# Editing a minibinder against thiamine diphosphokinase

The binder covered a patch of a Chloroflexota thiamine diphosphokinase formed by two short helices and their neighbouring loops. Leucine, valine, isoleucine and alanine side chains lay there alongside charged aspartates and arginines. Nothing was measured in the lab: every structure and every outcome was computed.

Target sequence: MTHNPIRVFLFVNGELPEPDKIRTALQNTDYLIAVDGGLRHLVNLGLTPHMVIGDLDSADPDAVQRLRLIGVEIRTFPTDKDETDLHLALDAALELAPDMIRVVAALGGRLDQTLANIFLLTRPDLAEVDIRLIDGHSEVFLIRKSANFSGEVGQRVSLLPLNGPVTGIHTEGLRYSLNNGTLFPDNTLGISNEMNAPTARISIQSGLLLCIHETRSVFTK

Starting binder, 63 residues: SGDIEEAIAQVMSRAIAERLGITYDEAREGYDRAVAQMEAEGTLNSFEKFEEFLERNVEIVRQ

This is the structural model for those sequences.
Amino acid sequence: MTHNPIRVFLFVNGELPEPDKIRTALQNTDYLIAVDGGLRHLVNLGLTPHMVIGDLDSADPDAVQRLRLIGVEIRTFPTDKDETDLHLALDAALELAPDMIRVVAALGGRLDQTLANIFLLTRPDLAEVDIRLIDGHSEVFLIRKSANFSGEVGQRVSLLPLNGPVTGIHTEGLRYSLNNGTLFPDNTLGISNEMNAPTARISIQSGLLLCIHETRSVFTK
Amino acid sequence: SGDIEEAIAQVMSRAIAERLGITYDEAREGYDRAVAQMEAEGTLNSFEKFEEFLERNVEIVRQ
Repeated sequence: MTHNPIRVFLFVNGELPEPDKIRTALQNTDYLIAVDGGLRHLVNLGLTPHMVIGDLDSADPDAVQRLRLIGVEIRTFPTDKDETDLHLALDAALELAPDMIRVVAALGGRLDQTLANIFLLTRPDLAEVDIRLIDGHSEVFLIRKSANFSGEVGQRVSLLPLNGPVTGIHTEGLRYSLNNGTLFPDNTLGISNEMNAPTARISIQSGLLLCIHETRSVFTK
Repeated sequence: SGDIEEAIAQVMSRAIAERLGITYDEAREGYDRAVAQMEAEGTLNSFEKFEEFLERNVEIVRQ
């Protein structure tokens, strides 16, 4: 039995340089979660979240609770919790048994926060979810077995081993192809590859391969 | 903070405008008046009072 895919978009409080690209990616049935101040991105897009989650300690609690009147679910946490708000928001998203998660505006902030967000992709409970960090300029995702992605010829694609060597790499649609290749964490061989077709495909046999695909149009540098 | 509260006001006002078939500006003014009245009465945590004041203040704004 097949189901319609369950798609979840999380909006965090980082930078969103290309909101129109996010609007184009959205469908009317998508489940929208605002994480803390990420609510501002939904405002800019003219959208209402299904859920608002975070510590929200900079806002009047009564203002936050008024969102329930229009059907928004509210989840608040103490400021001194051990987990980041994105970590907790991913827990909430997983309750929906999603096929796809897009984390919007989780890039471009402080380097340590960006890296922490990227390493959340390694969570074992995300292994069967098509999860990507996006902001309209880049998409960032972890390849555990295989991935397909679309773009324009000439867009930059960088491949980085996260947790040791990545072996059995096969690529299609990239300028510098790998055919049963290996990438090592201490080697920059996979950096600054590029799209050579409108669609690329990457498969691996072993390891965790981070893909950073710069999605800005090659005509608007 | 004002940024999150402003975002909440904007989300609420858009939803109110859609539900009632009024302009965003009418919905926003009605929302702000309702919240101010709830502050004056000490009823900020009452959804029933919010709903009552919102309906009244949106009607005033539309006139």

On the binder's first helix, Ile8, Val11 and Met12 gathered around target Leu67, while Ala7 and Gln10 met target Leu39 and Val43. Tyr31, on the second helix, hydrogen-bonded to target Arg66. From the third helix, Phe47 and Phe50 reached the target stretch between Gln65 and Leu69. All edits were to the binder, and each mutant was built on the running best and compared with it.

## Mutant 1: S1I/Q10H/F50V

I'd call S1I/Q10H/F50V a heavy loser for predicted binding. Ile1 kept the backbone hydrogen bond to target Ser58, and His10 still rested on target Val43. Phe50 had covered target Arg66 and Leu69, but the smaller valine reached only Leu69. Binder Glu39 also came near the like-charged target Asp60. Lost packing and repulsion were both plausible causes, though no edit was isolated.

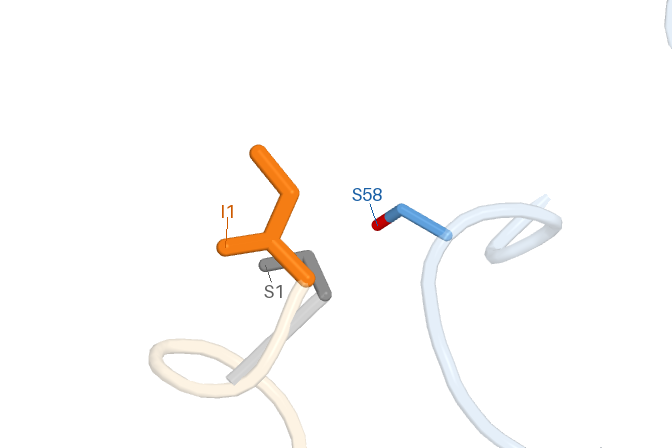
S1I beside target Ser58, with the old side chain gray, the new one orange and the target blue. These views use one predicted model apiece and draw its polar contacts as dashes; the text goes by what most predictions agree on, which may be fewer bonds.

## Mutant 2: A7Q/F47L/F53E

A7Q/F47L/F53E rendered the binder more potent in the prediction. Ala7 had touched only target Leu39, whereas the longer glutamine also reached Arg40 and Val43. Phe47 had lain against target Gln65 and Arg68, and leucine settled against Gln65, Arg66 and Leu69. Position 53 had no lasting target contact in either form. Broader coverage may have helped, but the credit could not be divided. All three edits were carried forward.

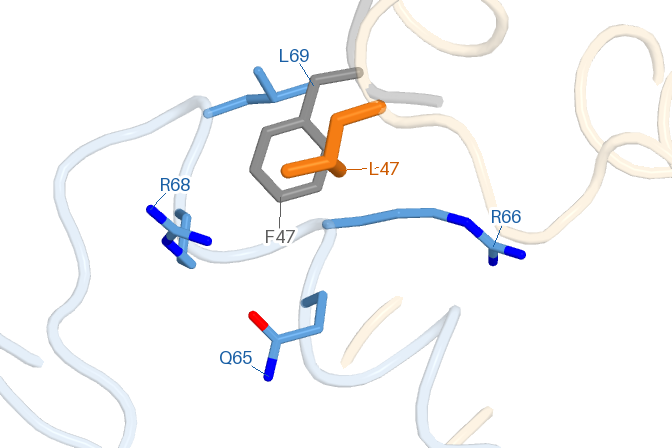
F47L beside target Gln65, Arg66, Arg68 and Leu69.

## Mutant 3: Y31D/N45H

The Y31D/N45H variant's affinity was estimated to be far below that of the running best. Tyr31 had both hydrogen-bonded to target Arg66 and packed against it, and aspartate replaced this with a salt bridge. In a binder loop, His45 gained a backbone hydrogen bond to target Asp62. Meanwhile, binder Glu5 lost its packing on target Asp60, as did binder Leu47 on target Arg66. An exposed charge pair may have been poor compensation for an aromatic ring.

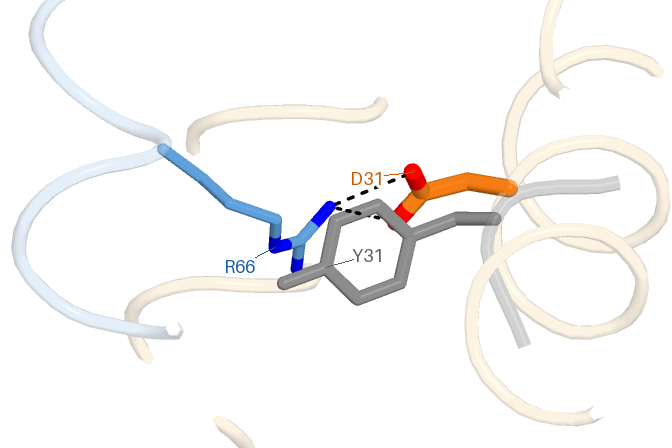
Y31D beside target Arg66.

## Mutant 4: Y31Q/L47W

For Y31Q/L47W, the predicted affinity flag was sharply down. Gln31 had no stable hold on the target, so the tyrosine's interactions with target Arg66 were gone. The bulky Trp47 met target Arg68 instead of Gln65, Arg66 and Leu69. Binder Met12 gained target Leu69, but binder Val11 lost target Leu67. Both edits uncovered the same arginine, a likely part of the cost.

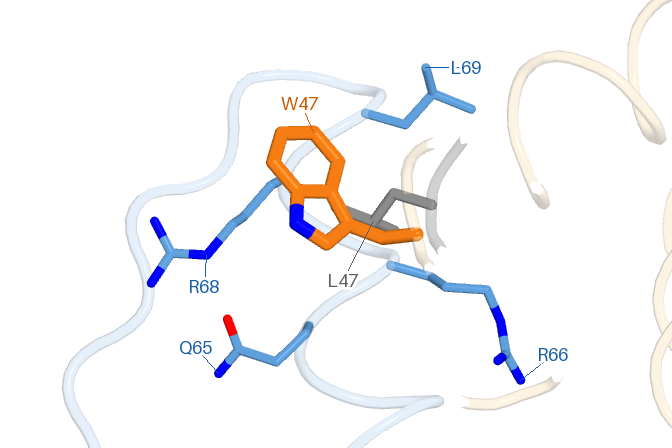
L47W beside target Gln65, Arg66, Arg68 and Leu69.

## Mutant 5: I4E/E5W/R19Y

I'd call I4E/E5W/R19Y a loser for modelled binding. Early in the first helix, Glu4 traded packing on target Ala59 for hydrogen bonds to Ser58 and the Asp60 backbone. Trp5 lay against target Asp60 and Ala63 but lacked the old glutamate's hydrogen bond. Tyr19 lost the arginine's faint contact with target Leu69. The new polar bonds, which must compete with water, apparently did not repay these losses.

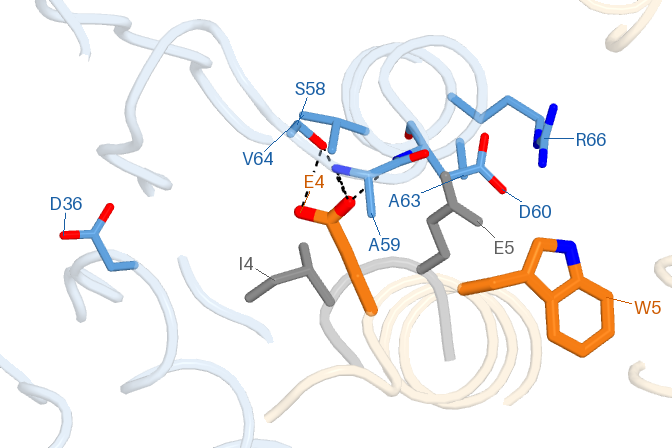
I4E/E5W near target Ser58, Ala59, Asp60 and Ala63.

## Mutant 6: E51K

E51K left the binder neither more nor less potent, as computed. On the third helix, Glu51 had only grazed target Leu69, while lysine packed against it. Binder Arg19 also gained packing on target Ile70 and a hydrogen bond to its backbone. The added contacts brought no evident benefit, and the edit was not kept.

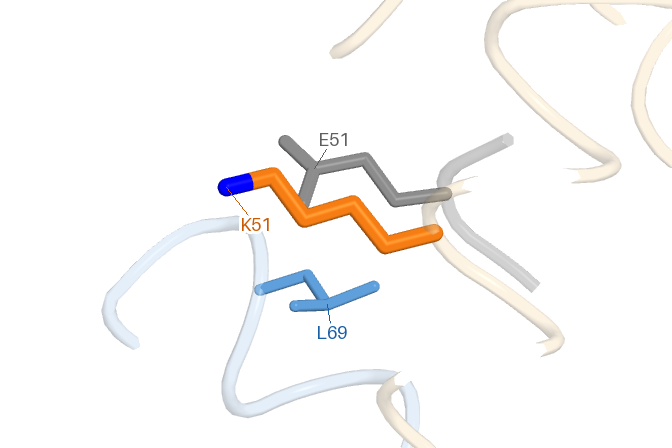
E51K beside target Leu69.

## Mutant 7: I4N/R14T

The estimated affinity of I4N/R14T was lower than that of the running best. Asn4 stayed against target Ala59 and added a hydrogen bond to Ser58. Farther along the first helix, Arg14 had rested on target Gly46, but the shorter threonine only brushed Gly46 and Thr48. Binder Arg19 gained contact with target Ile70. Either the lost reach at position 14 or the added polarity at position 4 could have been responsible.

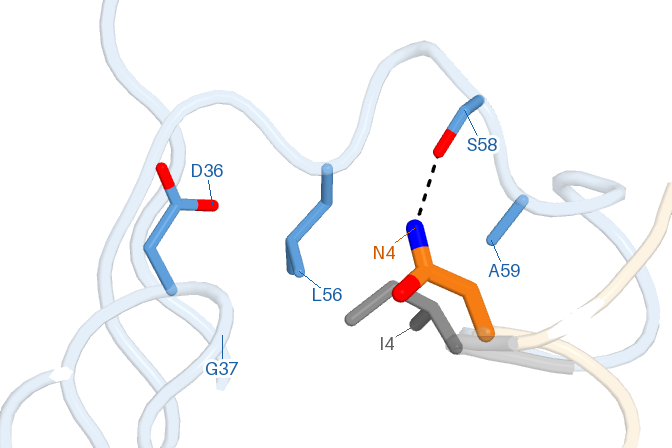
I4N near target Ser58 and Ala59.

## Mutant 8: Q7R/F50H

Q7R/F50H was flagged far down in predicted affinity. The binder could not be placed reliably, so its new contacts were unknown. Gln7 had packed on target Leu39, Arg40 and Val43, and Phe50 on target Arg66 and Leu69. A positive charge near target Arg40 might have been repelled, and histidine might have offered too little hydrophobic surface.

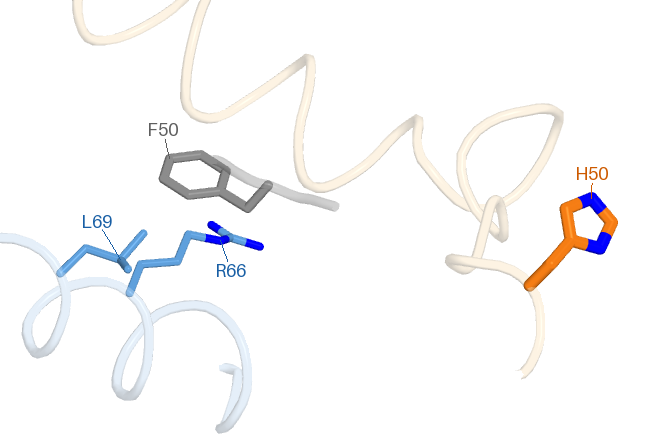
F50H laid onto the earlier design's pose, beside target Arg66 and Leu69.

## Mutant 9: S1T/V11F

I'd call S1T/V11F a loser by a wide margin for predicted binding. Thr1 made a backbone hydrogen bond to target Ser58 that the running best lacked. Val11 had sat against target Leu39 and Leu67, and phenylalanine kept both while adding Leu42, Val43, Thr48 and Pro49. These contacts did not explain the decline, although the ring may have crowded a site better sized for valine.

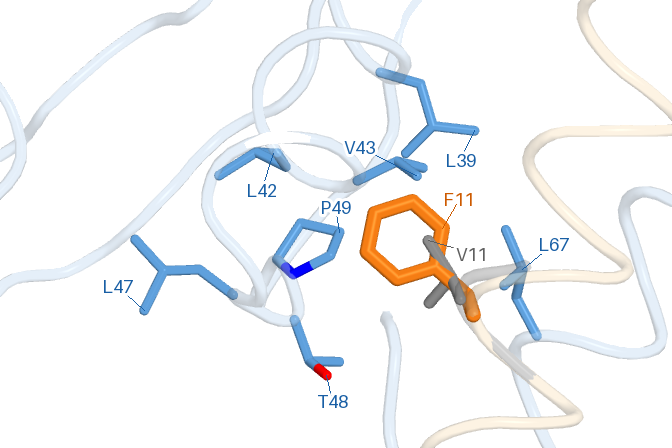
V11F among target Leu39, Leu42, Val43, Thr48, Pro49 and Leu67.

## Mutant 10: M12R

M12R was predicted to render the binder much less potent. Met12 had nestled against target Arg66, Leu67 and Ile70, and with arginine no dependable binding arrangement emerged. This edit stood alone, so the loss belonged to position 12. A positive charge probably suited neither the hydrophobic surface nor the target arginine beside it.

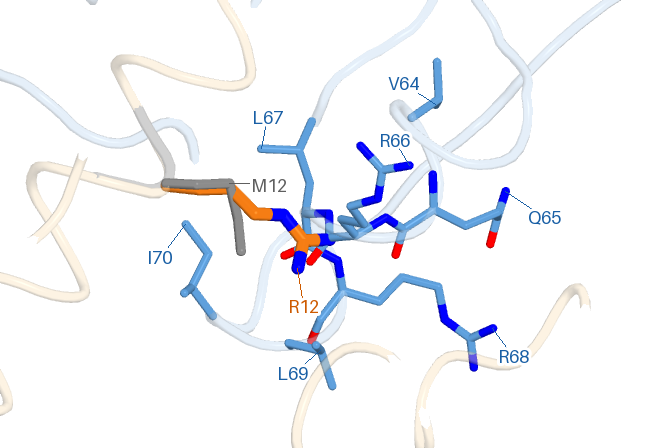
M12R laid onto the earlier design's pose, near target Arg66, Leu67 and Ile70.

## Mutant 11: Q10E/N45H

The Q10E/N45H variant's estimated affinity was close to that of the running best. Glu10 rested on target Val43 as the similarly shaped glutamine had, and His45, like asparagine, only skimmed target Asp62. Binder Arg19 picked up target Ile70. Neither edit was kept, but the tolerance of N45H here pointed to Y31D as the likelier problem in mutant 3.

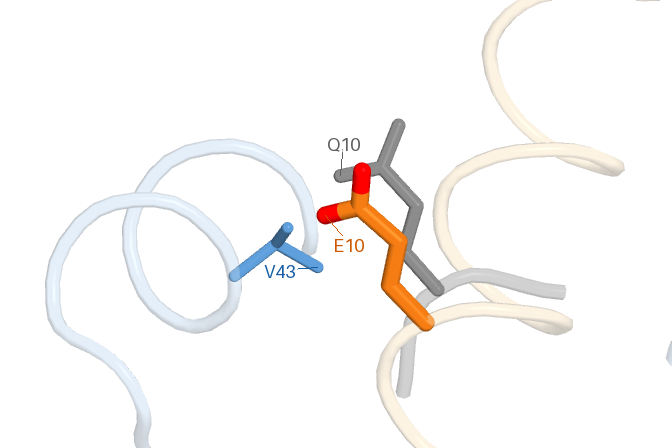
Q10E beside target Val43.

## Mutant 12: L47S

For L47S, the computed affinity flag was down. Binder Leu47 had packed against target Gln65, Arg66 and Leu69, whereas serine kept only a glancing contact with Leu69. The small polar side chain seemed unable to fill the space that leucine had occupied.

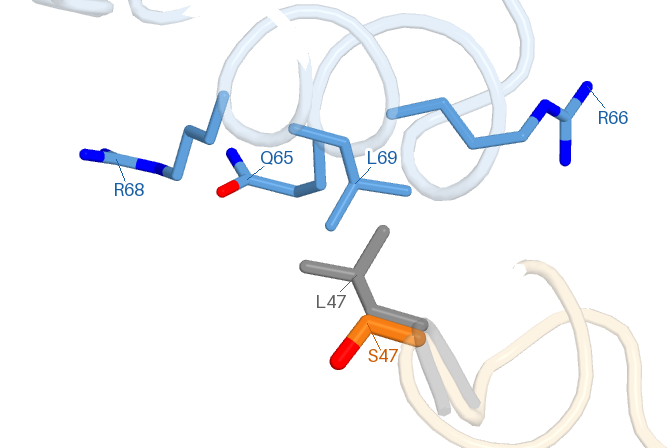
L47S beside target Gln65, Arg66, Arg68 and Leu69.

## Mutant 13: Q7V/M12F/L47F

I'd call Q7V/M12F/L47F a large loss for expected binding. Each position kept only part of its footprint: Val7 held target Leu39, Phe12 target Ile70, and Phe47 target Leu69. Binder Glu5 also stopped packing on target Asp60. The short valine and rigid rings, though hydrophobic, probably followed this surface less closely than the side chains they replaced.

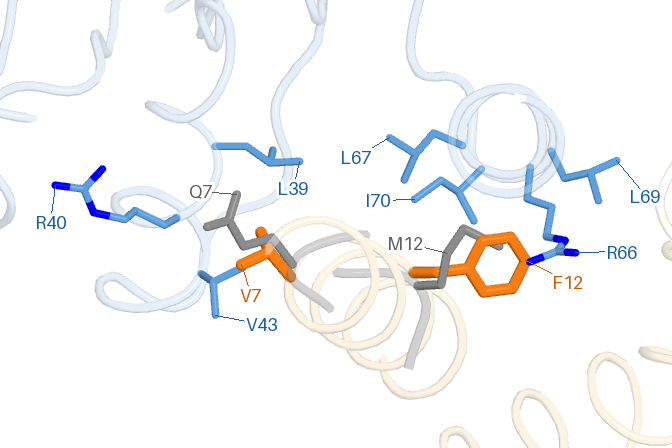
Q7V/M12F near target Leu39, Arg40, Val43, Arg66, Leu67 and Ile70.

## Mutant 14: I8L/Q10N

I8L/Q10N made the binder far less potent, as modelled. Leu8 retained the isoleucine's contacts with target Ala63, Val64 and Leu67 and added Leu39, while Asn10 stayed on target Val43. Binder Ile4 gained target Ser58. Target Arg66 gained a backbone hydrogen bond with binder Leu44 but lost its bond with binder Tyr31. The local contacts offered no explanation, though altered branching at position 8 may have shifted how the whole binder sat.

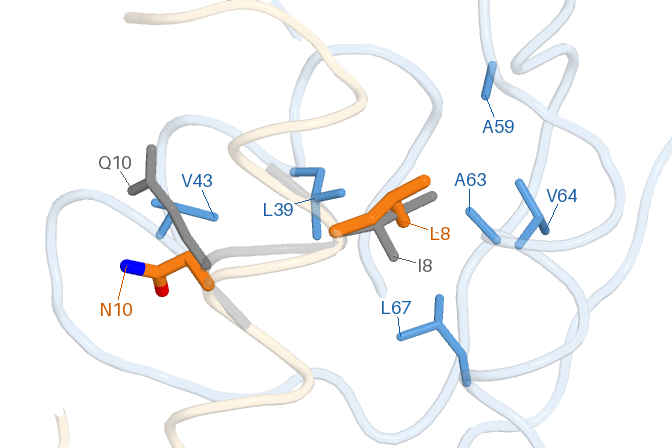
I8L/Q10N near target Leu39, Val43, Ala63, Val64 and Leu67.

## Mutant 15: E5D

The E5D variant's affinity was estimated to be higher than that of the running best. Glu5 had hydrogen-bonded to the backbone of target Asp60, but its negative charge lay close to that residue's own. Aspartate, one methylene shorter, kept the bond and the packing on target Ala59 and Asp60 without that close approach. Reduced repulsion was the likely benefit, and E5D was carried forward.

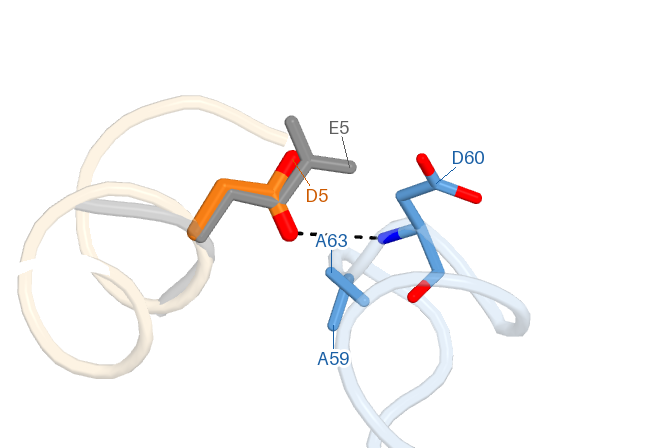
E5D beside target Ala59, Asp60 and Ala63.

## Mutant 16: D5M/Q10L/A15M

The predicted affinity flag for D5M/Q10L/A15M was steeply down. Met5 added packing on target Ala63 but gave up the hydrogen bond to the Asp60 backbone. Leu10 stayed on target Val43, Met15 reached target Thr48 as well as the alanine's partner Ile70, and binder Ile4 gained target Leu39. As with Trp5 in mutant 5, the missing hydrogen bond was a suspect, but neither mutant isolated it.

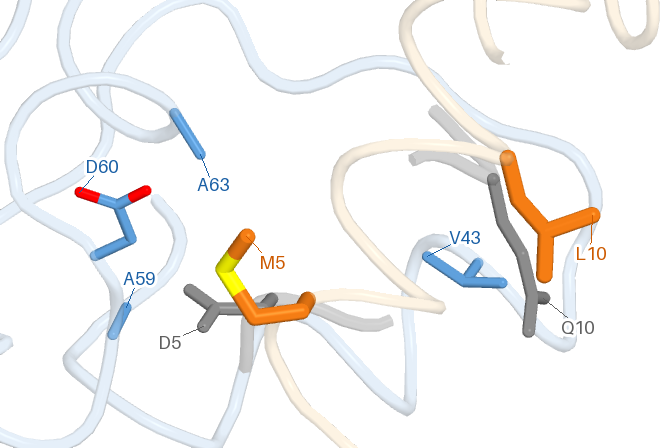
D5M/Q10L near target Val43, Ala59, Asp60 and Ala63.

## Mutant 17: M38S/N57Q

I'd call M38S/N57Q a winner for predicted binding. Neither position 38 on the second helix nor position 57 on the third engaged the target consistently, before or after. Binder Leu44 lost its packing on target Asp62, as did binder Leu47 on target Gln65. The contacts did not account for the gain. Both edits were carried forward.

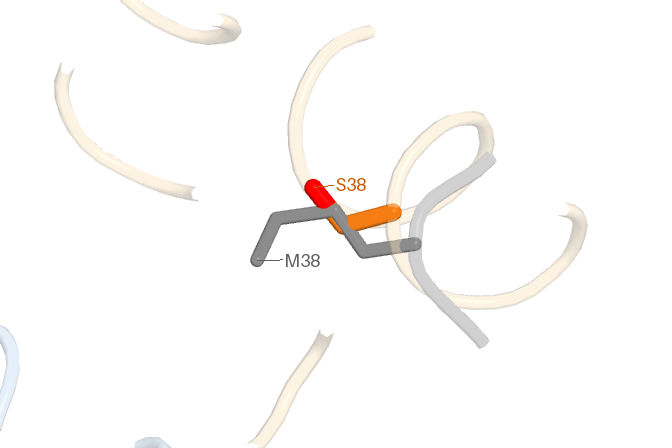
M38S, with no target residue near enough to be drawn.

## Mutant 18: I8T/M12Q/L47Y

I8T/M12Q/L47Y rendered the binder far less potent in the prediction, and its position on the target became uncertain. Binder Ile8 had covered target Ala63, Val64 and Leu67, while binder Met12 and Leu47 together had spanned target Arg66 through Ile70. Making all three more polar probably undermined the hydrophobic centre of the interface.

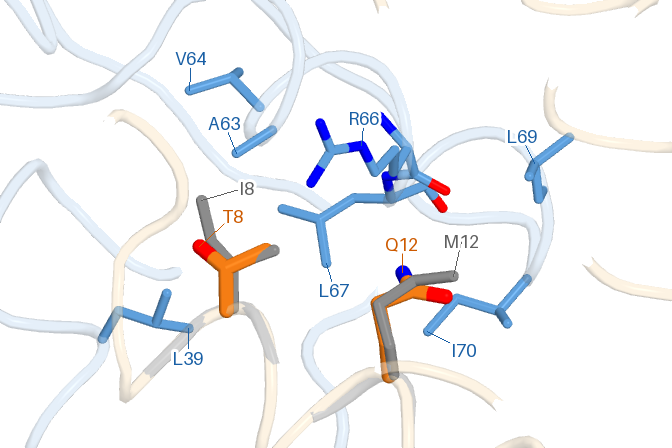
I8T/M12Q laid onto the earlier design's pose, near target Ala63, Val64, Arg66, Leu67 and Ile70.

## The final design

The overall best was mutant 17, which carried E5D/A7Q/M38S/F47L/F53E/N57Q. It was predicted to bind far better than the starting design, and its interface was modelled with confidence.

Final sequence: SGDIDEQIAQVMSRAIAERLGITYDEAREGYDRAVAQSEAEGTLNSLEKFEEELERQVEIVRQ

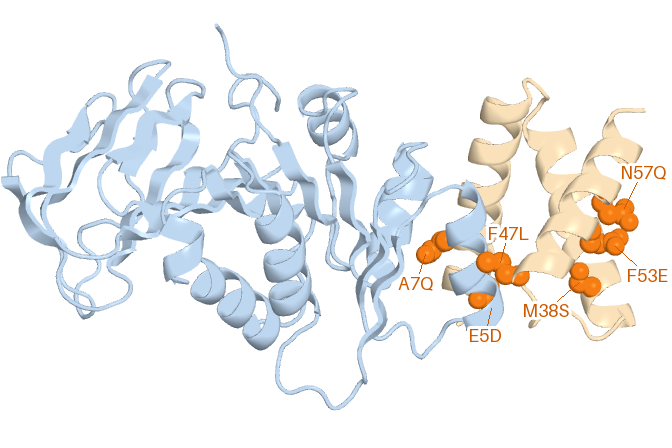
The final complex, with the target pale blue, the binder pale orange and the side chains that differ from the start as orange spheres.

## What this target wants from a binder

The predictions favored a closely fitted hydrophobic centre, with binder Ile8, Val11 and Met12 around target Leu67. Arginine at position 12 was very costly on its own. Mutants that put rings, polar groups or even a leucine isomer into this centre also fared much worse, though always alongside other edits.

Around target Arg66 and Leu69, they favored binder Tyr31 for its ring and hydrogen bond, Phe50 for broad packing, and a medium-sized aliphatic leucine at position 47. Serine alone at 47 weakened predicted binding, while the evidence against aromatics there, and against replacing Tyr31 or Phe50, came from combined edits.

At the edges, they favored a short hydrogen-bond acceptor, binder Asp5, which reached the backbone of target Asp60 without crowding its charge. A neutral glutamine at position 7, spanning target Leu39, Arg40 and Val43, came with an improvement. Binder positions 10, 45 and 51 tolerated some polar substitutions. Overall, the predictions argued against trading a fitted side chain or an existing hydrogen bond merely for more bulk or more contacts.